Q: The target is a thioesterase from Flavobacteriales, and the binder is an 86-residue minibinder. The structures and binding outcomes discussed here are all computed by a structure prediction model; none has been measured.
Target sequence: MIEFSTVPFRVRYSETDQMGFVHHSNYLKYFEMARIEWLNSIGYSYKKLEEEGIVMPVLTADLKFKKPCFFDDLLTVYLYINEIPQTRIFFKYMITNQLKNKVAYGNTSLAFLDTRKRIPIRCPKNFIDSIQSLL
Starting binder sequence: EAEVFEFDGRPFPPADRGTEEYRAEFDAFEERAQRAVQRLMRVLLEDPNATVTVRITLRFDDDDDDDDDDDDLGLKSLEIAIRLER

A model of the two together, with the target as the first chain:
Amino acid sequence: MIEFSTVPFRVRYSETDQMGFVHHSNYLKYFEMARIEWLNSIGYSYKKLEEEGIVMPVLTADLKFKKPCFFDDLLTVYLYINEIPQTRIFFKYMITNQLKNKVAYGNTSLAFLDTRKRIPIRCPKNFIDSIQSLL
Amino acid sequence: EAEVFEFDGRPFPPADRGTEEYRAEFDAFEERAQRAVQRLMRVLLEDPNATVTVRITLRFDDDDDDDDDDDDLGLKSLEIAIRLER
Repeated sequence: MIEFSTVPFRVRYSETDQMGFVHHSNYLKYFEMARIEWLNSIGYSYKKLEEEGIVMPVLTADLKFKKPCFFDDLLTVYLYINEIPQTRIFFKYMITNQLKNKVAYGNTSLAFLDTRKRIPIRCPKNFIDSIQSLL
Repeated sequence: EAEVFEFDGRPFPPADRGTEEYRAEFDAFEERAQRAVQRLMRVLLEDPNATVTVRITLRFDDDDDDDDDDDDLGLKSLEIAIRLER
């Protein structure tokens, strides 16, 4: 099982609504931040994938909220991968705040898309080789 | 008990509806979903046993064009399903 966590970050004022709650759409950006940081940490950035003609669009996302988040909360996103990707890659997430409370959970499924042929593809072999020893 | 919101992504790019109208329709859809989430998030302040679940699903067209390479994988729809669980 791969386990990763982001550098802690502060909720920005623009990320909250009139009630002070973080908009649910911003949680997807937090999940994306976790994916970007993880990919960078293993040397296989989104930029590298794009240069190879590959993108990873989100197909589904599930969010489960236990407590609201507010402006200036200090959040950490934990990211988990439990299985070797084939045609999809599945991420699980858990978010903690400054009090170490588990405030939200999530799941995303992403495809692999060849941007030149514009078709779905299997997870690239080089990508699997980069992560297989970590599982 | 789930509240479901759906946005029709067709046509993408928005030839028939224009870019400005398309964006306005998407923003209105997103605002409706956001308001529903806000209502349910308030319950989390009052009920520690409650959870709010939001499921987002994107669907794409595989082959809109029989022989055109630049029209491939267009957005068909976006669905947001929102549920309060106790």

Q: I wonder if you could help me understand the effect of D72H on how well the binder recognises the target. Asp72 sits in a binder loop.

A: Predicted recognition looks essentially the same, so the starting design remains the running best. There, Asp72 packs against the target's Arg118 and forms a salt bridge with it. His72 still packs against Arg118, but the salt bridge is gone. Gln38, on the binder's helix 1, also loses its packing on the target's Asp17. The likely reading is that this loop salt bridge adds little to the predicted binding.

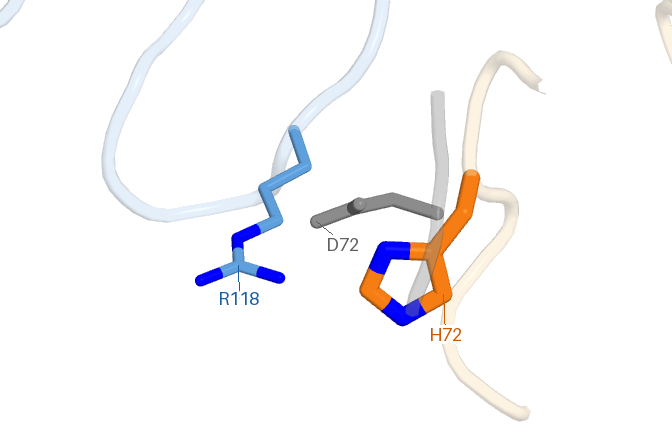
Close-up of the D72H mutation, with the old side chain in gray, the new one in orange and the target's Arg118 in blue. The close-ups each come from a single predicted structure, whose polar contacts are dashed; the discussion ignores those that don't recur across predictions.

Q: Comment on whether Q38R favours or disfavours binding to the target. Gln38 is on helix 1 of the binder.

A: It is predicted to do neither, and the starting design stays in place. Gln38 hydrogen-bonds to the target's Asp17 and packs on it. Arg38 makes a salt bridge with Asp17 instead and packs on the target's Met19. A positive side chain suits an acidic partner, but here it probably just replaces one good polar contact with another.

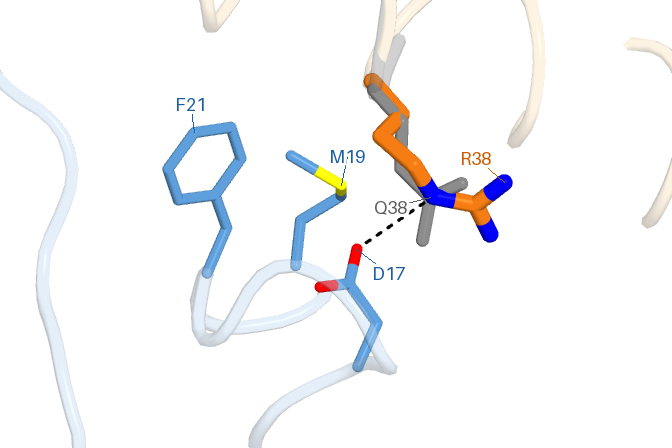
Close-up of the Q38R mutation, with the target's Asp17, Met19 and Phe21.

Q: Assume L58M were introduced on strand 2 of the binder. Is binding to the target predicted to drop?

A: No, it is predicted to stay level, and the running best does not change. Leu58 meets the target through its backbone, which hydrogen-bonds with the backbone of the target's Leu59. Met58 keeps that pairing, and its side chain also packs on the target's Val58. One nonpolar side chain has replaced another, which may be why so little changes.

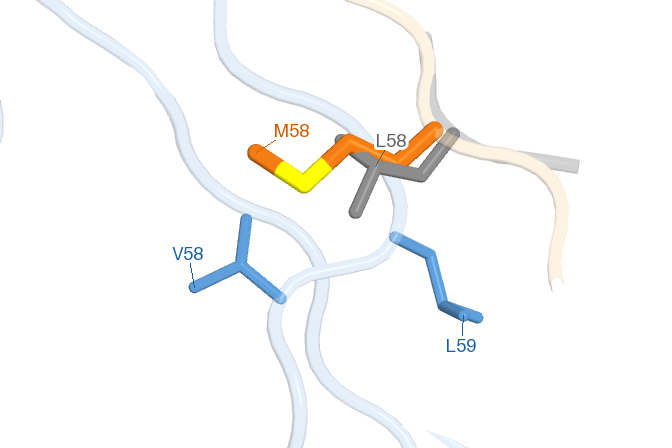
Close-up of the L58M mutation, with the target's Val58 and Leu59.

Q: Would L44P leave the binder binding the target any differently from the running best? Leu44 is on helix 1.

A: Yes, far more weakly, according to the prediction, so the mutation is not kept. Leu44 packs on the target's Phe65, Lys66, Lys67 and Pro68. Pro44 keeps only a faint contact with Lys66. Contacts made by the binder's Arg42, Thr51 and Val54 are lost too, although Thr53 gains packing on the target's Lys64. Proline is smaller than leucine and fits poorly within a helix, so both the contact and the helix itself may suffer.

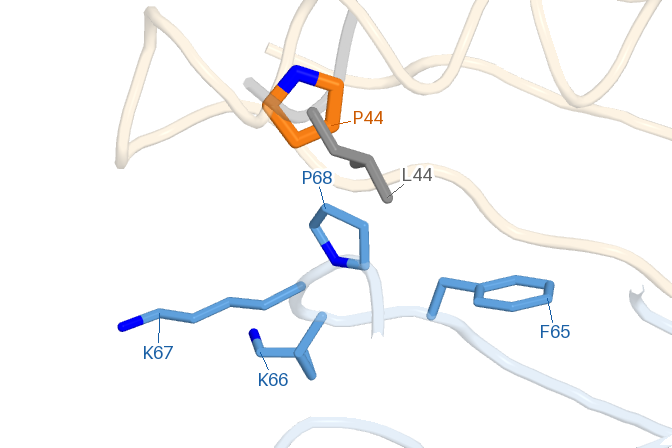
Close-up of the L44P mutation, with the target's Phe65, Lys66, Lys67 and Pro68.

Q: True or false: V54F makes the binder a weaker binder of the target. Val54 lies on strand 2.

A: True, the mutant is predicted to be weaker, and the starting design carries on. Val54 packs on the target's Leu63 and Phe65, while its backbone hydrogen-bonds with that of Leu63. Phe54 keeps the backbone pairing and the Leu63 contact, but exchanges Phe65 for the target's His24. Gln34, Gln38 and Arg42 on helix 1 each lose a contact. The larger ring is probably too bulky for this spot.

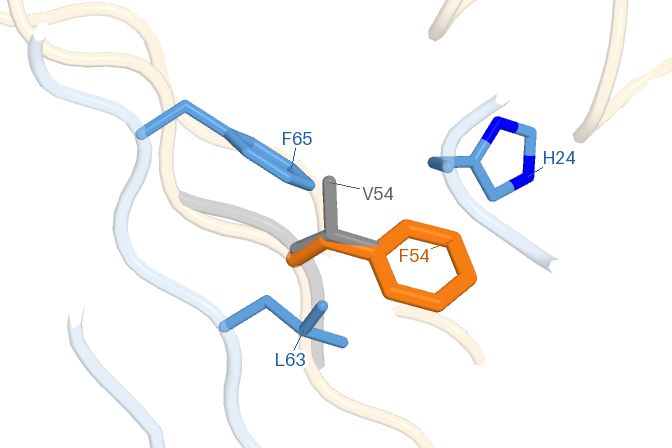
Close-up of the V54F mutation, with the target's His24, Leu63 and Phe65.

Q: I need a binder at least as good as the running best. Does the I80N variant clear that bar? Ile80 is on strand 3 of the binder.

A: No, it is predicted to fall far short, and it is dropped. Ile80 makes only a marginal contact with the target's His24, and Asn80 makes no lasting one. Elsewhere, Gln34 loses its hydrogen bond to His24, Met41 its packing on Pro68 and Val54 its packing on Phe65, while Thr53 gains Lys64. So small a direct contact doesn't explain so large a loss. Perhaps the nonpolar Ile80 matters more to the binder's own fold, which a polar side chain could disturb.

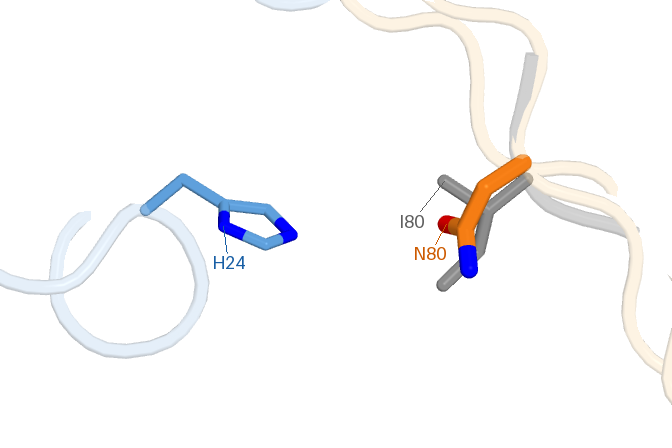
Close-up of the I80N mutation, with the target's His24.

Q: I wonder if you could help me understand what E30T, on helix 1, does to the binder's recognition of the target.

A: Recognition is predicted to be about the same, and the running best is still the starting design. Glu30 only grazes the target's Ser25, and Thr30 has no steady contact at all. The model also loses Gln34's hydrogen bond to His24, Met41's packing on Pro68 and Arg42's packing on Phe21. Since the overall prediction holds level, those contact changes are poor guides to the outcome here.

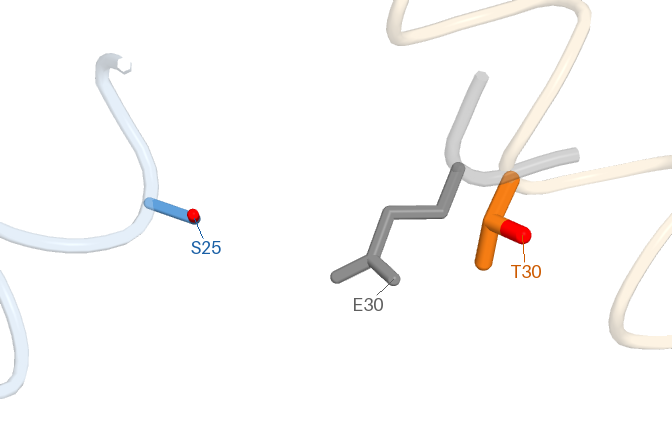
Close-up of the E30T mutation, with the target's Ser25.

Q: Comment on whether L44Y favours or disfavours binding. This is helix 1 again, where Leu44 packs on the target's Phe65, Lys66, Lys67 and Pro68.

A: It strongly disfavours binding in the prediction, and the running best stands. The model cannot settle on a reliable placement for this mutant, so Tyr44 has no contacts worth interpreting. Tyrosine is aromatic, larger than leucine and carries a hydroxyl group; its size may be what the site cannot take.

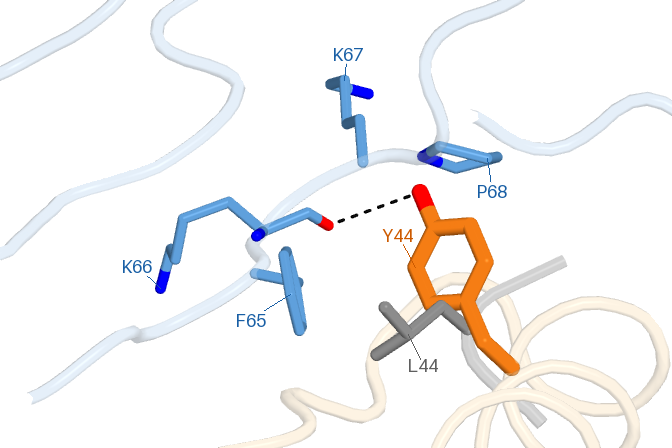
Close-up of the L44Y mutation, with the target's Phe65, Lys66, Lys67 and Pro68.

Q: Assume I56L were introduced on strand 2. Is binding predicted to drop?

A: No, it is expected to stay level, so nothing is carried forward. Ile56 packs on the target's Leu28, and its backbone hydrogen-bonds with that of Ala61. Leu56 does both as well. Gln38 gains packing on Met19, and Thr53 on Lys64. Isoleucine and leucine are alike in size and greasiness, which fits the small effect.

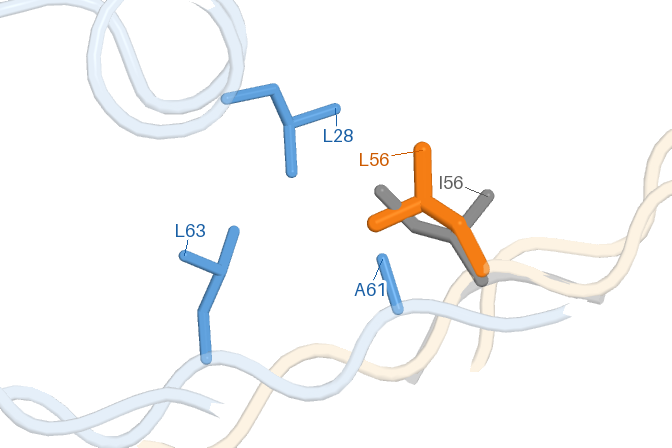
Close-up of the I56L mutation, with the target's Leu28, Ala61 and Leu63.

Q: Would A33L leave the binder binding any differently from the running best? Ala33 is on helix 1.

A: Yes, more weakly, by the model's estimate, and the starting design is retained. Ala33 lightly touches the target's His24, whereas Leu33 packs on it fully. Gln38 gains Met19 and Leu45 gains Phe70, but Gln34 loses its packing on His24 and Met41 loses Pro68. The bulkier side chain may be crowding its neighbours, so that extra contact at one position doesn't help the whole.

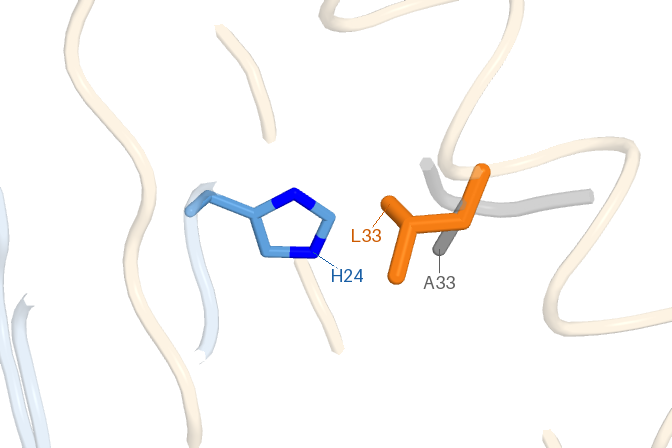
Close-up of the A33L mutation, with the target's His24.

Q: True or false: T53D makes the binder a weaker binder of the target. Thr53 is on strand 2, just touching the target's Leu63 and Lys64.

A: False, it is predicted to become a stronger binder, and the T53D mutant is the new running best. Asp53 packs on Lys64 and forms a salt bridge with it. Gln38 gains packing on Met19, while Gln34 and Val37 lose theirs on His24. The likely benefit is charge: an acidic side chain now faces a basic one.

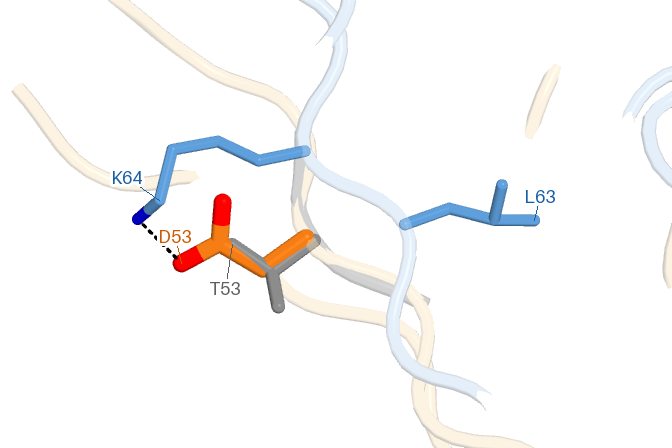
Close-up of the T53D mutation, with the target's Leu63 and Lys64.

Q: I need a binder at least as good as the running best, which now carries Asp53. Does the D64E variant clear that bar? Asp64 is in a binder loop.

A: Yes, it is predicted to match it, though without improving on it, so the T53D mutant remains the reference. Neither Asp64 nor Glu64 has a steady contact with the target. The charge is also unchanged, so a level result is unsurprising.

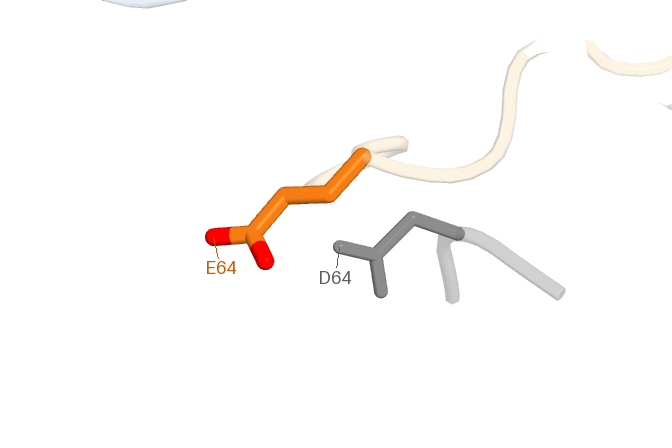
Close-up of the D64E mutation, with no target residue close enough to be drawn.

Q: I wonder if you could help me understand how Q34M affects recognition. In the running best, Gln34 on helix 1 hydrogen-bonds to the target's Asp17 and His24, including the backbone of His24, and packs on His23.

A: Recognition is predicted to suffer, and the mutation is not kept. Met34 packs on both His23 and His24 but makes none of those hydrogen bonds. Val37 gains packing on His24, while Ile56 loses Leu28. Methionine's side chain cannot replace glutamine's hydrogen bonds, which is a plausible reason for the loss.

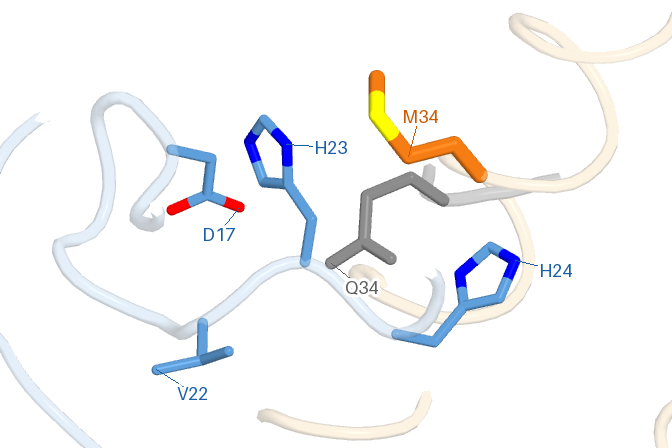
Close-up of the Q34M mutation, with the target's Asp17, Val22, His23 and His24.

Q: Comment on whether L44N favours or disfavours binding. In the running best, Leu44 packs on the target's Phe65, Lys66 and Lys67.

A: It is predicted to disfavour binding heavily, leaving the T53D mutant in front. As with L44Y, the model finds no placement it trusts, so no contacts can be read for Asn44. Asparagine is polar and smaller than leucine, so it is probably a poor replacement where a nonpolar side chain packs.

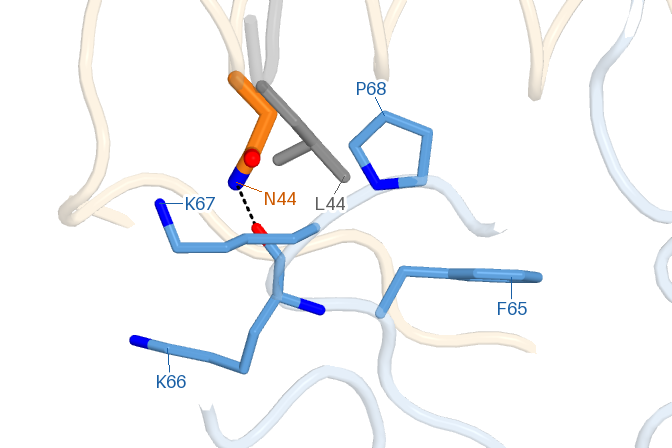
Close-up of the L44N mutation, with the target's Phe65, Lys66, Lys67 and Pro68.

Q: Assume V54A were introduced on strand 2. Is binding to the target predicted to drop?

A: Yes, it is predicted to drop a long way, and the running best is unchanged. Ala54 keeps the backbone hydrogen bond with Leu63 and still packs on that residue, but it loses Val54's packing on Phe65. Ile56 gains packing on Ala61. Phe54 also lost the Phe65 contact, so alanine may be too small here just as phenylalanine seemed too large.

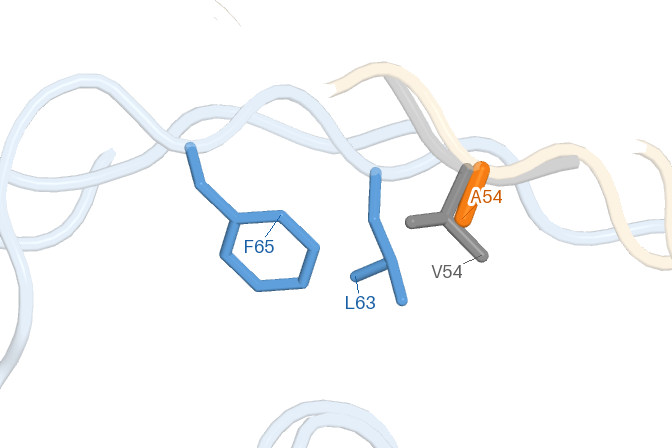
Close-up of the V54A mutation, with the target's Leu63 and Phe65.

Q: Would M41W together with D69P leave the binder binding any differently from the running best? Met41 is on helix 1 and Asp69 is in a loop.

A: Yes, far more weakly, the model predicts, so neither mutation is kept. Trp41 packs on Phe21, Phe65 and Pro68 of the target, just as Met41 does, and position 69 has no steady contact before or after. Arg42 loses Phe21 and Leu44 loses Lys67, while Gln34 gains packing on His24. These contacts don't account for the size of the drop, and the pair cannot show which mutation is responsible.

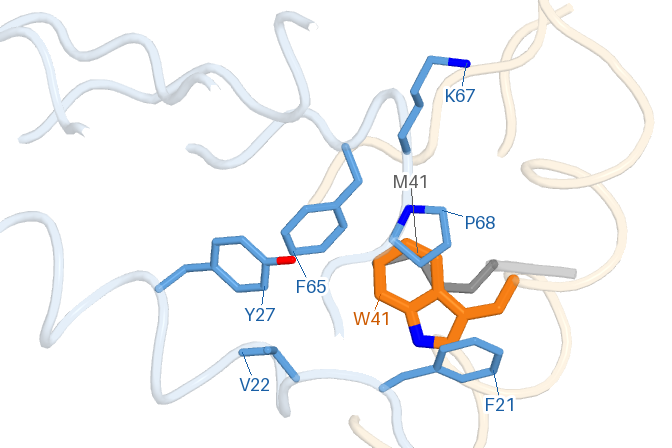
Close-up of the M41W mutation, with the target's Phe21, Val22, Tyr27, Phe65, Lys67 and Pro68.

Q: True or false: I56L, now made alongside Asp53, makes the binder a weaker binder of the target.

A: False; its predicted binding barely shifts, and the T53D mutant still leads. The backbone hydrogen bond with Ala61 survives. This time Leu56 packs on Ala61 rather than on Leu28, where Ile56 packs. The two side chains are similarly greasy, and again they appear interchangeable.

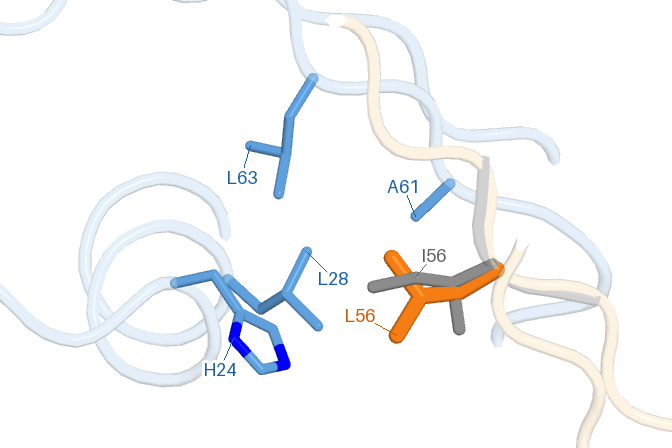
Close-up of the I56L mutation in the later background, with the target's His24, Leu28, Ala61 and Leu63.

Q: I need a binder at least as good as the running best. Does the variant with both Q38S and D71N clear that bar? Gln38, on helix 1, hydrogen-bonds to the target's Asp17 and packs on Met19 and Phe21; Asp71, in a loop, only brushes Arg118.

A: Yes, and it is predicted to surpass it, so both mutations are carried forward. Ser38 keeps the hydrogen bond to Asp17 but gives up the packing on Met19 and Phe21. Asn71 brushes Arg118 much as Asp71 did. The contacts don't explain the gain, and as the two mutations came together, neither can be credited alone.

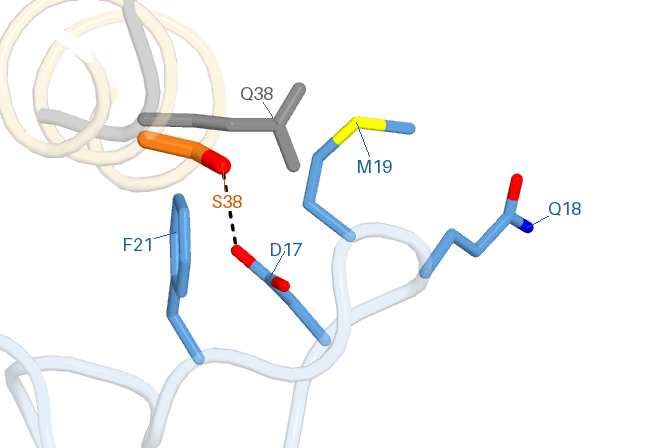
Close-up of the Q38S mutation, with the target's Asp17, Gln18, Met19 and Phe21.

Q: Which design is the overall best, and how does it compare with the start?

A: It is this last mutant, which carries T53D, Q38S and D71N and is predicted to bind far better than the starting design.
Final binder sequence: EAEVFEFDGRPFPPADRGTEEYRAEFDAFEERAQRAVSRLMRVLLEDPNATVDVRITLRFDDDDDDDDDDNDLGLKSLEIAIRLER

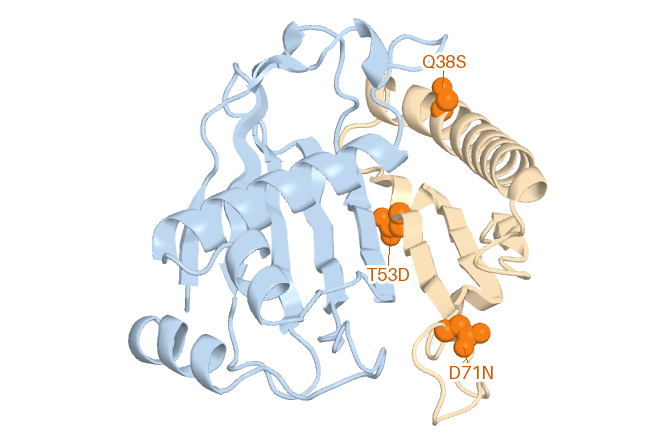
The whole final complex, with the target in pale blue, the binder in pale orange and the side chains that differ from the start as orange spheres.

Q: What does this target want from a binder?

A: The predictions favor a nonpolar patch on helix 1, set against the target's Phe21, Phe65 and Pro68. Leu44 is its most sensitive tested position: proline, tyrosine and asparagine all cost a great deal, so leucine is best left alone. Met41 packs there too, but its one replacement came with a loop proline, so its own weight is uncertain.

On strand 2, position 54 favors a mid-sized nonpolar side chain: valine reaches both Leu63 and Phe65, while alanine and phenylalanine both do worse. Position 56 accepts isoleucine or leucine, and position 58 leucine or methionine. Position 53 favors an acidic side chain facing Lys64.

Near Asp17 and His24, position 34 favors glutamine, which can hydrogen-bond, over methionine. Position 38 does well with a polar partner for Asp17. Glutamine and arginine come out level, and serine appears in the best design, though its own share of that gain is unknown.

Avoid adding bulk at position 33 or putting a polar asparagine at position 80, even though both positions barely meet the target. The salt bridge from position 72 to Arg118 looks dispensable. More contacts do not guarantee a better prediction, and whether any of these designs really binds remains to be tested.